The target is Cupin 2 conserved barrel domain protein.

Target sequence: MQIFHGREKSAKSESRGPTFTGQVWADPVMPSTGGVMINNVFFTPGARTFWHAHAQGQILQVTAGKGWICVAGQQAQPIRAGDTVWIPADERHWHGAAADSYLIHTAISLGKTDWQDEVVEADYAGATA

Starting minibinder: QDFPFLENFSPEQRKFLEFMAKMARDLSLPEREIRILFDFVFRRIFPEAGDFTFEEFLDYVYQ

Structure prediction before any mutation:
């Protein structure tokens, strides 16, 4: 059994870069432990992940703001404060903030993450139209 | 309004503060969400701004 105590008031967020578009910060909650990783993630308007999949799935719990979840081949679906998203194992997706809002969510990632291509502006705009 | 706490901020901190305040105004955020932006975003990105308070941030948002 391990306890991961809450982040100290002075703890600094970590900027996310190579697999995100726009400005994104994360507060680590739990490093990979038994195949499970937990982060709180802040997206500025229009910021989003690259396309990716998780070997055993992912849970998003939206804490504040509003944004999008998009499964490959589908239109993005809106998500907002209070929503919970279950993404099944190996399902290719991206998620992020709406163009006109911030988004904060907890991400619980299960198994290995397979980071793929960037979601370029044209694809973001087309999927969220 | 006069915001003396700005003298203690770097240009990067001031730019981000302005961004956060503008976003709060544009979205017409209620006070509880402005506190989320203060506590979980601004303070987490710039913890070195330790004397900056929520009340100062709120005053800046509503200037």
């Amino acid at each position: 059994m391990q306890i991961f105590h809450g982040r100290e008031k002075s703890a600094k967020s970590e900027s996310r870069g190579p697999t995100f578009t726009g400005q994104v910060w994360a507060d680590p909650v739990m490093p990979s432990t038994g195949g499970v990783m937990i982060n709180n993630v802040f997206f500025t308007p229009g910021a989003r992940t690259f396309w990716h999949a998780h070997a055993q799935g992912q849970i998003l719990q939206v804490t504040a703001g509003k944004g999008w979840i998009c499964v490959a081949g589908q239109q993005a679906q809106p998500i907002r404060a209070g929503d919970t998203v279950w993404i099944p194992a190996d399902e290719r997706h991206w998620h992020g903030a709406a163009a006109d809002s911030y988004l904060i969510h907890t991400a619980i990632s299960l198994g290995k993450t397979d980071w793929q291509d960037e979601v370029v502006e044209a694809d973001y705009a087309g999927a969220t139209a | 309004q006069d915001f003396p706490f700005l003298e203690n901020f770097s240009p990067e901190q001031r730019k981000f503060l302005e961004f956060m305040a503008k976003m709060a105004r544009d979205l017409s955020l209620p006070e509880r969400e402005i506190r989320i932006l203060f506590d979980f975003v601004f303070r987490r990105i710039f913890p070195e701004a330790g004397d900056f308070t929520f009340e100062e941030f709120l005053d800046y948002v509503y200037q």

Structures and binding effects alike are computed here rather than measured.

Will swapping Leu29 to Phe let the binder engage the target more strongly?

No, it is predicted to engage less strongly. Either side chain at this loop position rests on target Tyr102. The binder's Phe19 gains contact with target Pro45, and its Met20 and Ile45 with target Phe42, so the contacts leave the decline unexplained. The starting design remains the incumbent.

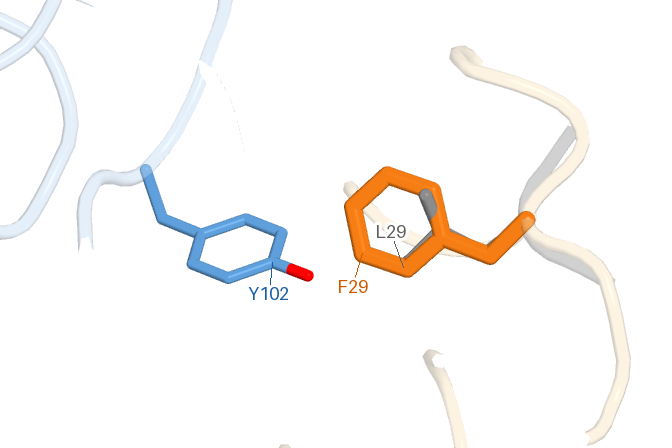
Leu29 to Phe beside target Tyr102, with the old side chain gray, the new one orange and target residues blue. Here and below, any dashes link polar atoms that lie close in one sampled model; some don't hold up in repeat predictions, and the text doesn't count them.

Is Phe19 to Leu with Glu33 to Tyr beneficial, detrimental or neutral?

Highly detrimental, by prediction. In the incumbent, Phe19 of helix 2 lies against target Thr44, and Glu33 of helix 3 hydrogen-bonds to target Tyr102. The variant cannot be placed reliably on the target, and neither swap can be singled out.

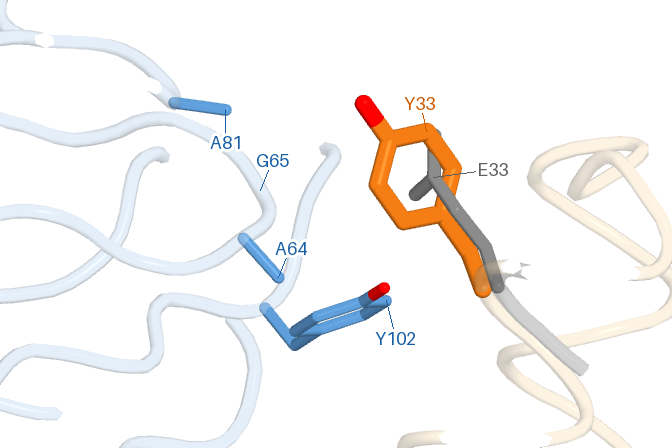
Glu33 to Tyr, with target Ala64, Gly65, Ala81 and Tyr102.

Could you say whether Phe16 to Leu with Pro47 to Gly is favorable for binding?

No, it is modelled as unfavorable. Binder Leu16 in helix 2 still meets target Trp25, but loop residue Gly47 only grazes target Ala11, whereas proline rests on target Ser10 and Lys12. A smaller hydrophobic surface or a more flexible loop could be responsible.

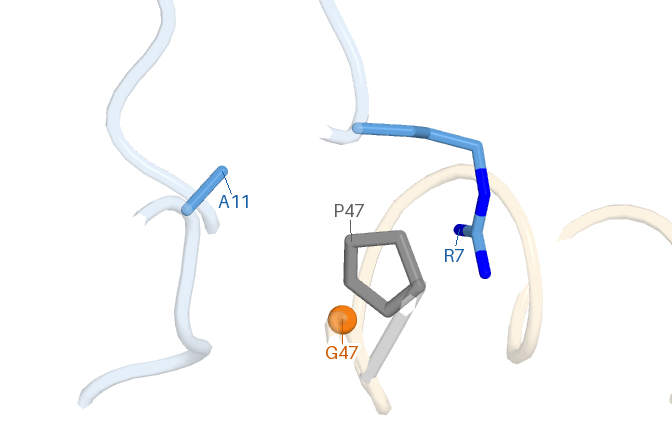
Pro47 to Gly near target Arg7 and Ala11, with the old binder laid onto the new pose.

With Phe19 to Gln and Leu37 to Ala, does the binder hold on any differently?

Yes, it is predicted to hold on better, and this variant becomes the incumbent. Binder position 19 moves from target Thr44 to Pro45, while position 37 in helix 3 keeps target Tyr102 and gives up Phe42. The binder's Phe16, Met23 and Leu27 gain target Thr44, Ser101 and Lys66 respectively, and its Glu33 loses the hydrogen bond to target Tyr102. Smaller side chains may let the helices settle differently, though the credit cannot be divided.

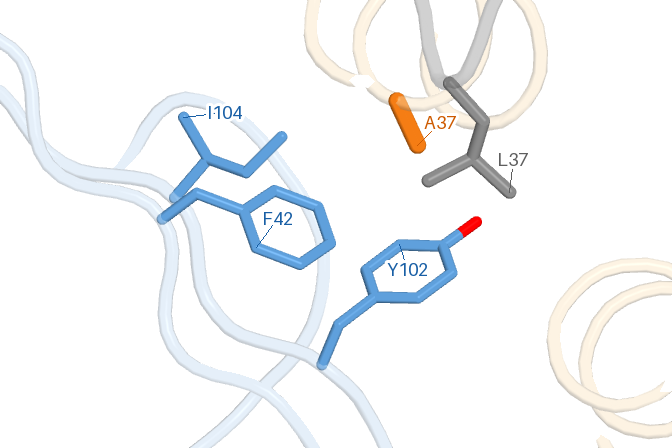
Leu37 to Ala, with target Phe42, Tyr102 and Ile104.

Is Phe40 to Leu with Arg43 to Asn an upgrade over the incumbent?

No, it is a steep predicted downgrade, with no dependable bound arrangement. The incumbent's Phe40, in helix 3, spreads across target strand residues Asp27, Asn40, Val41, Phe42 and Ile104, while its Arg43 just brushes target Lys9. Losing the broad ring seems the likelier cause, although it is not tested alone.

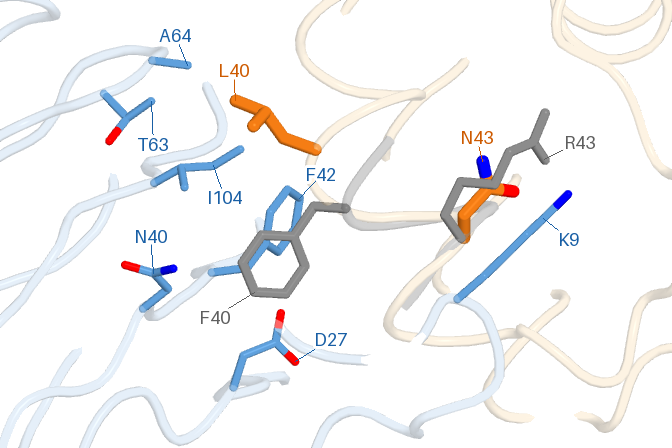
Phe40 to Leu and Arg43 to Asn, with target residues including Lys9, Asp27, Asn40, Phe42 and Ile104.

Is the Arg44 to Lys version a better binder than the incumbent?

Yes, it is computed to be better, and the swap carries forward. This helix 3 position keeps its salt bridge to target Asp27 and its backbone pairing with target Ser13. It trades a hydrogen bond to the backbone of target Glu8 for another to Ser13. Lysine's compact tip may fit more easily while supplying the same charge.

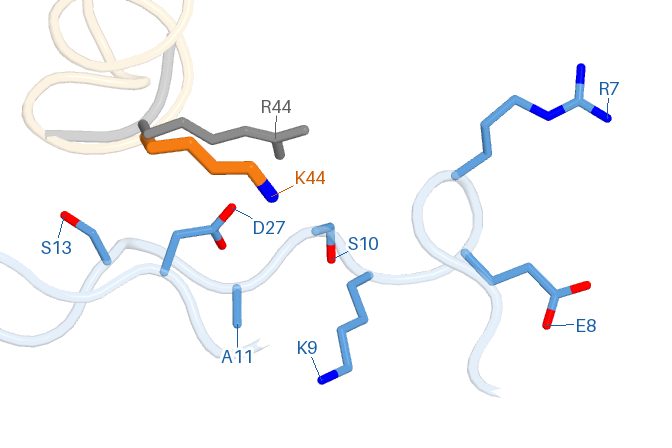
Arg44 to Lys, with target residues including Arg7, Glu8, Ser13 and Asp27.

Will Glu33 to Gly with Ile36 to Val make the binder engage more strongly?

No, far weaker engagement is expected, and no trustworthy complex emerges. The incumbent's Glu33 now touches target Ala64 and Ala81 and hydrogen-bonds to the Gly65 backbone, while its Ile36 covers target Thr63, Ala64 and Ile104. Both swaps remove atoms from this patch, and glycine may also loosen helix 3.

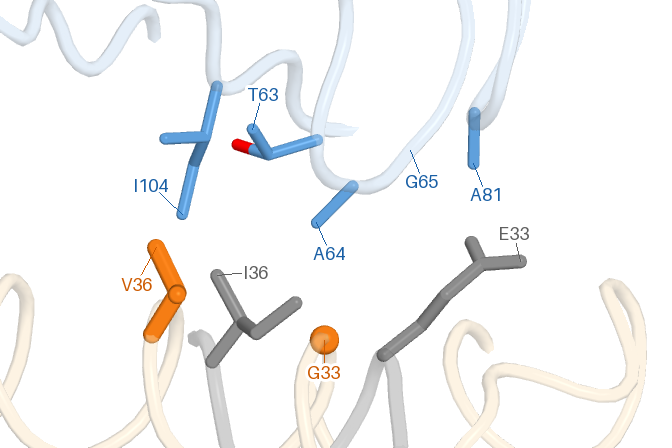
Glu33 to Gly and Ile36 to Val, with target Thr63, Ala64, Gly65, Ala81 and Ile104.

Would you call Glu48 to Asp beneficial, detrimental or neutral?

Detrimental, in the prediction. The binder's loop glutamate skims target Lys12, and the shorter aspartate makes no lasting contact. It may hold its negative charge too far from the lysine, though so faint a contact is thin evidence.

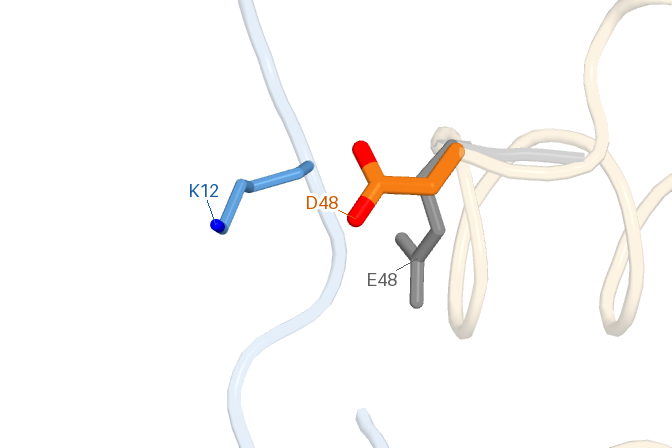
Glu48 to Asp, with target Lys12.

Is Val41 to Ile with Pro47 to Val a favorable change?

No, it is predicted to be very unfavorable. Binder position 41 in helix 3 still meets target Phe42, and position 47 keeps target Lys12 while adding Ser10. Farther away, binder Glu33 leaves target Ala64, Gly65 and Ala81 to bond with Tyr102 again. Extra bulk or the loss of proline's rigidity may shift how the helix sits.

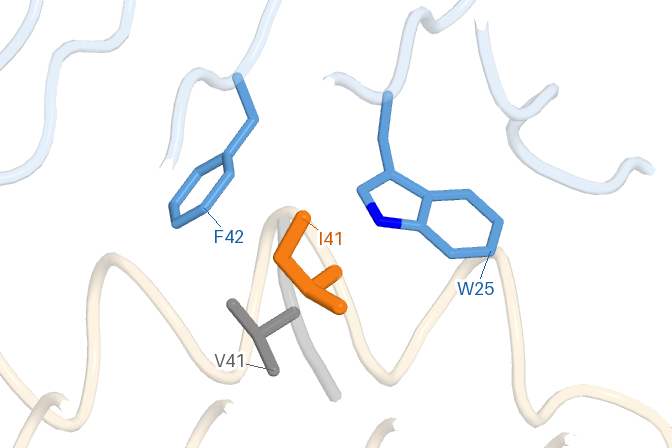
Val41 to Ile, with target Trp25 and Phe42.

If we swap Lys44 to Trp, does the binder's hold change?

Yes, it loses much of its modelled hold. Tryptophan lies against target Arg7 and Asp27 and preserves the backbone pairing with Ser13, but the salt bridge and the additional Ser13 bond disappear. Aromatic packing appears to be a poor substitute for a positive charge here.

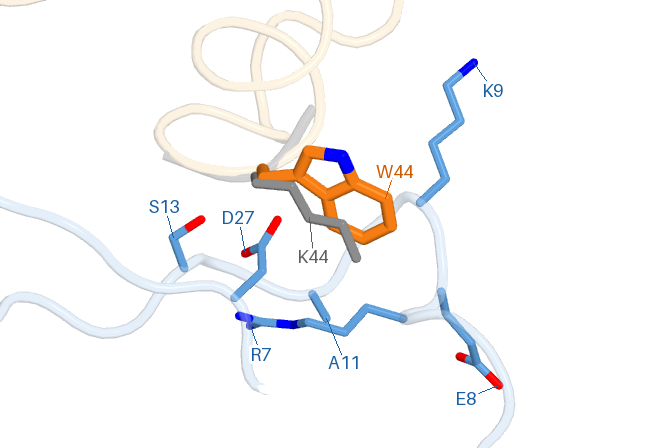
Lys44 to Trp, with target residues including Arg7, Ser13 and Asp27.

Does Glu33 to Trp upgrade the incumbent?

No, it is a large computed downgrade, and the binder's placement becomes uncertain. The bulky ring probably cannot reproduce glutamate's fit against target Ala64 and Ala81 or its hydrogen bond to the Gly65 backbone.

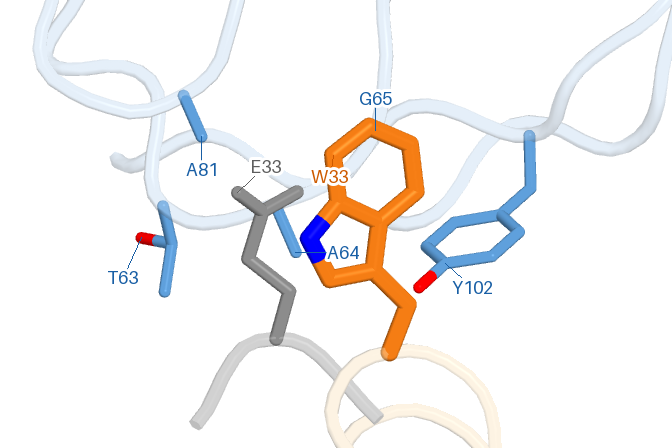
Glu33 to Trp, with target Thr63, Ala64, Gly65, Ala81 and Tyr102.

Does Ile45 to Trp make a better binder?

No, a far poorer one is predicted. The incumbent's Ile45, in helix 3, nestles against target Trp25 and Phe42, whereas tryptophan hardly reaches Trp25. Neighboring binder Lys44 also loses its bonds to target Ser13, suggesting that the ring displaces this end of the helix.

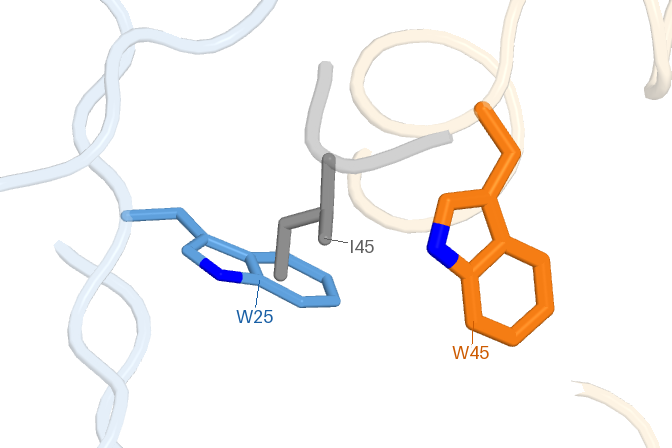
Ile45 to Trp near target Trp25, with the old binder laid onto the new pose.

Will Ile36 to Gln with Ile45 to Val strengthen engagement?

No, it is expected to weaken greatly. Binder position 36 keeps target Thr63 but loses Ala64 and Ile104, and position 45 keeps target Trp25 but loses Phe42. One side chain becomes polar and the other shorter, so both plausibly erode the hydrophobic packing of helix 3.

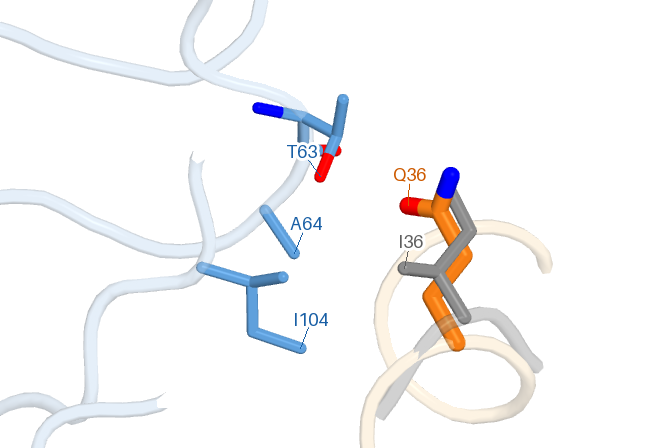
Ile36 to Gln, with target Thr63, Ala64 and Ile104.

Which describes Met23 to Gln: beneficial, detrimental or neutral?

Detrimental, as modelled. The new glutamine in helix 2 hydrogen-bonds to target Ser101 and the Tyr102 backbone but gives up Pro45. The binder's Leu27, Leu29 and Ile36 also lose target Ser101, Tyr102 and Ile104 respectively. The added hydrogen bonds apparently do not repay the lost packing.

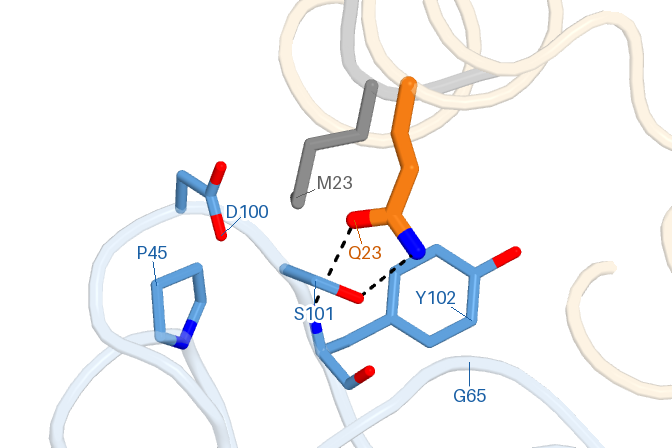
Met23 to Gln, with target Pro45, Gly65, Asp100, Ser101 and Tyr102.

Could Met23 to Ala with Ser28 to Gly be favorable for binding?

Yes, it is predicted to be favorable, and both swaps join the incumbent. Binder Ala23 keeps target Ser101 and Tyr102 while releasing Pro45. The binder's Phe16, Met20 and Leu27 gain target Gln23, Tyr102 and Asp100 respectively, although its Ile36 loses target Thr63 and Ile104. Alanine may let helix 2 approach more closely. Binder position 28 has no persistent contact either way, but glycine could help by easing the loop's turn.

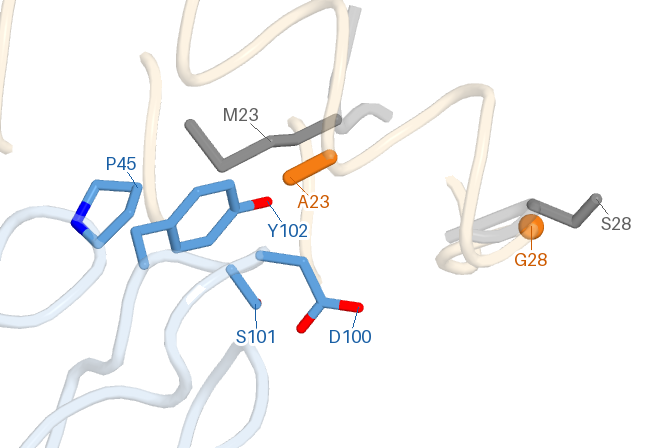
Met23 to Ala and Ser28 to Gly, with target Pro45, Asp100, Ser101 and Tyr102.

With Phe16 to Leu and Leu29 to Phe, does the binder hold on differently?

Yes, its predicted hold falls sharply. The incumbent's Phe16 spans target Gln23, Trp25, Phe42 and Thr44, and its Leu29 meets target Tyr102. The variant sits in a different orientation, with neither new residue in stable contact. Both swaps also appear in earlier losing variants, so either may contribute.

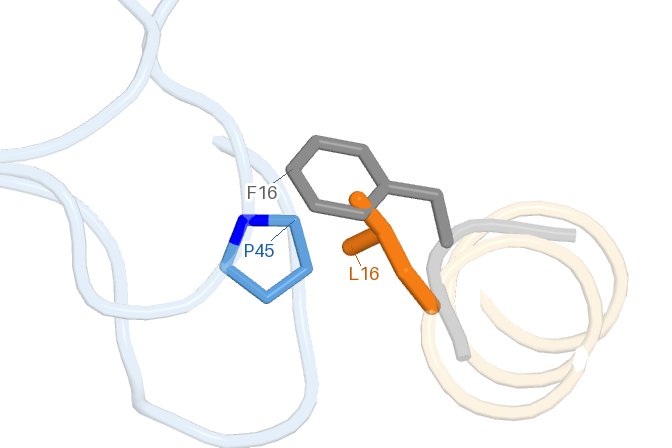
Phe16 to Leu near target Pro45, with the old binder laid onto the new pose.

Is Ala23 to Asn with Ile45 to Phe an upgrade?

No, it is a major predicted downgrade, without a reliable docking position. The incumbent's Ala23 sits against target Ser101 and Tyr102, and its Ile45 against target Trp25 and Phe42. A polar amide at the former and an aromatic ring at the latter echo earlier setbacks, but their effects cannot be separated.

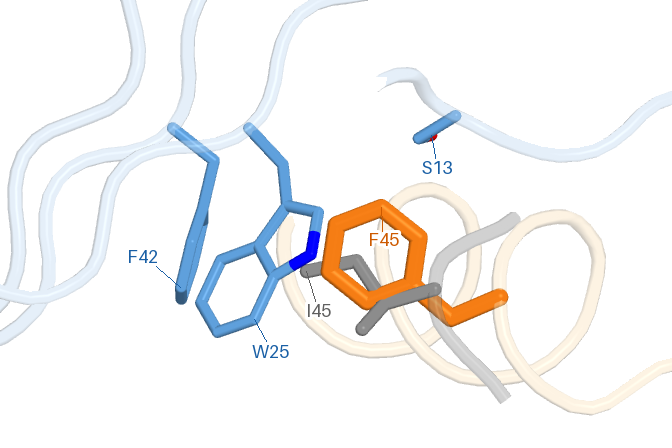
Ile45 to Phe, with target Ser13, Trp25 and Phe42.

Is the Glu12 to His version the better binder?

No, it is computed to be much poorer. Glutamate in helix 2 only grazes target Gln23, while histidine hydrogen-bonds to it. Meanwhile, the binder's Phe16, Leu27 and Lys44 lose their packing against target Gln23, Lys66 and Lys9 respectively. The new bond may disturb the wider fit, though the contacts do not clearly explain so large a drop.

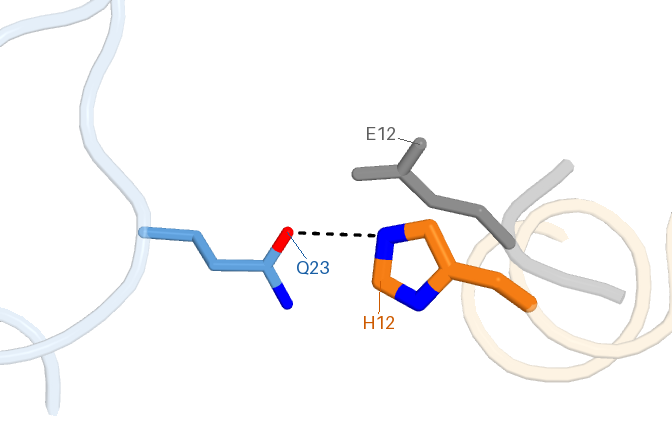
Glu12 to His, with target Gln23.

Will Ala23 to Thr with Leu29 to Phe let the binder engage more strongly?

No, much less strongly by prediction, and its position on the target is unresolved. Both positions meet target Tyr102 in the incumbent. Branched threonine may suit helix 2 less well than alanine, and Leu29 to Phe is already unfavorable alone in the starting design.

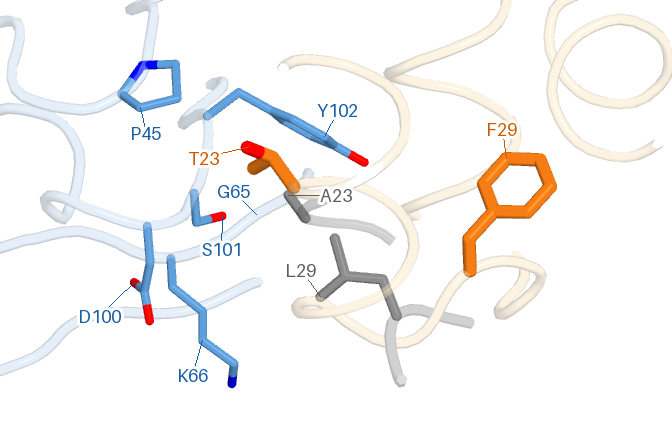
Ala23 to Thr and Leu29 to Phe near target Pro45, Ser101 and Tyr102, with the variant laid onto the earlier design's pose.

Which design comes out best overall?

The last incumbent, which carries Phe19 to Gln, Met23 to Ala, Ser28 to Gly, Leu37 to Ala and Arg44 to Lys. It is predicted to bind far better than the start, and its interface is modelled with confidence.

Final sequence: QDFPFLENFSPEQRKFLEQMAKAARDLGLPEREIRIAFDFVFRKIFPEAGDFTFEEFLDYVYQ

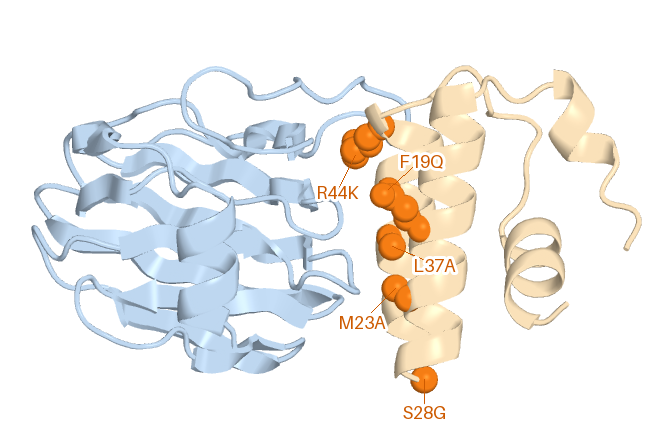
The final complex, with the target pale blue, the binder pale orange and side chains that differ from the start as orange spheres.

What does this target want from a binder?

The predictions favor a hydrophobic face over target Trp25 and Phe42, built from the binder's aromatic Phe16 and Phe40 and aliphatic Val41 and Ile45. Around target Tyr102, they favor leucine at binder position 29 and small side chains at 23 and 37, though each alanine arrives with a partner swap. Polar contacts flank this face: binder Lys44 pairs with target Asp27 and Ser13, and binder Glu33 reaches the target's Gly65 backbone. The binder's Ile36 against target Ala64 and its Pro47 against target Ser10 and Lys12 also look worth keeping.

The predictions discourage aromatic replacements at binder positions 29, 33, 44 and 45, polar amides at 23, histidine at 12 and a shorter acid at 48. They give little reason to add a hydrogen bond at the cost of the surrounding packing.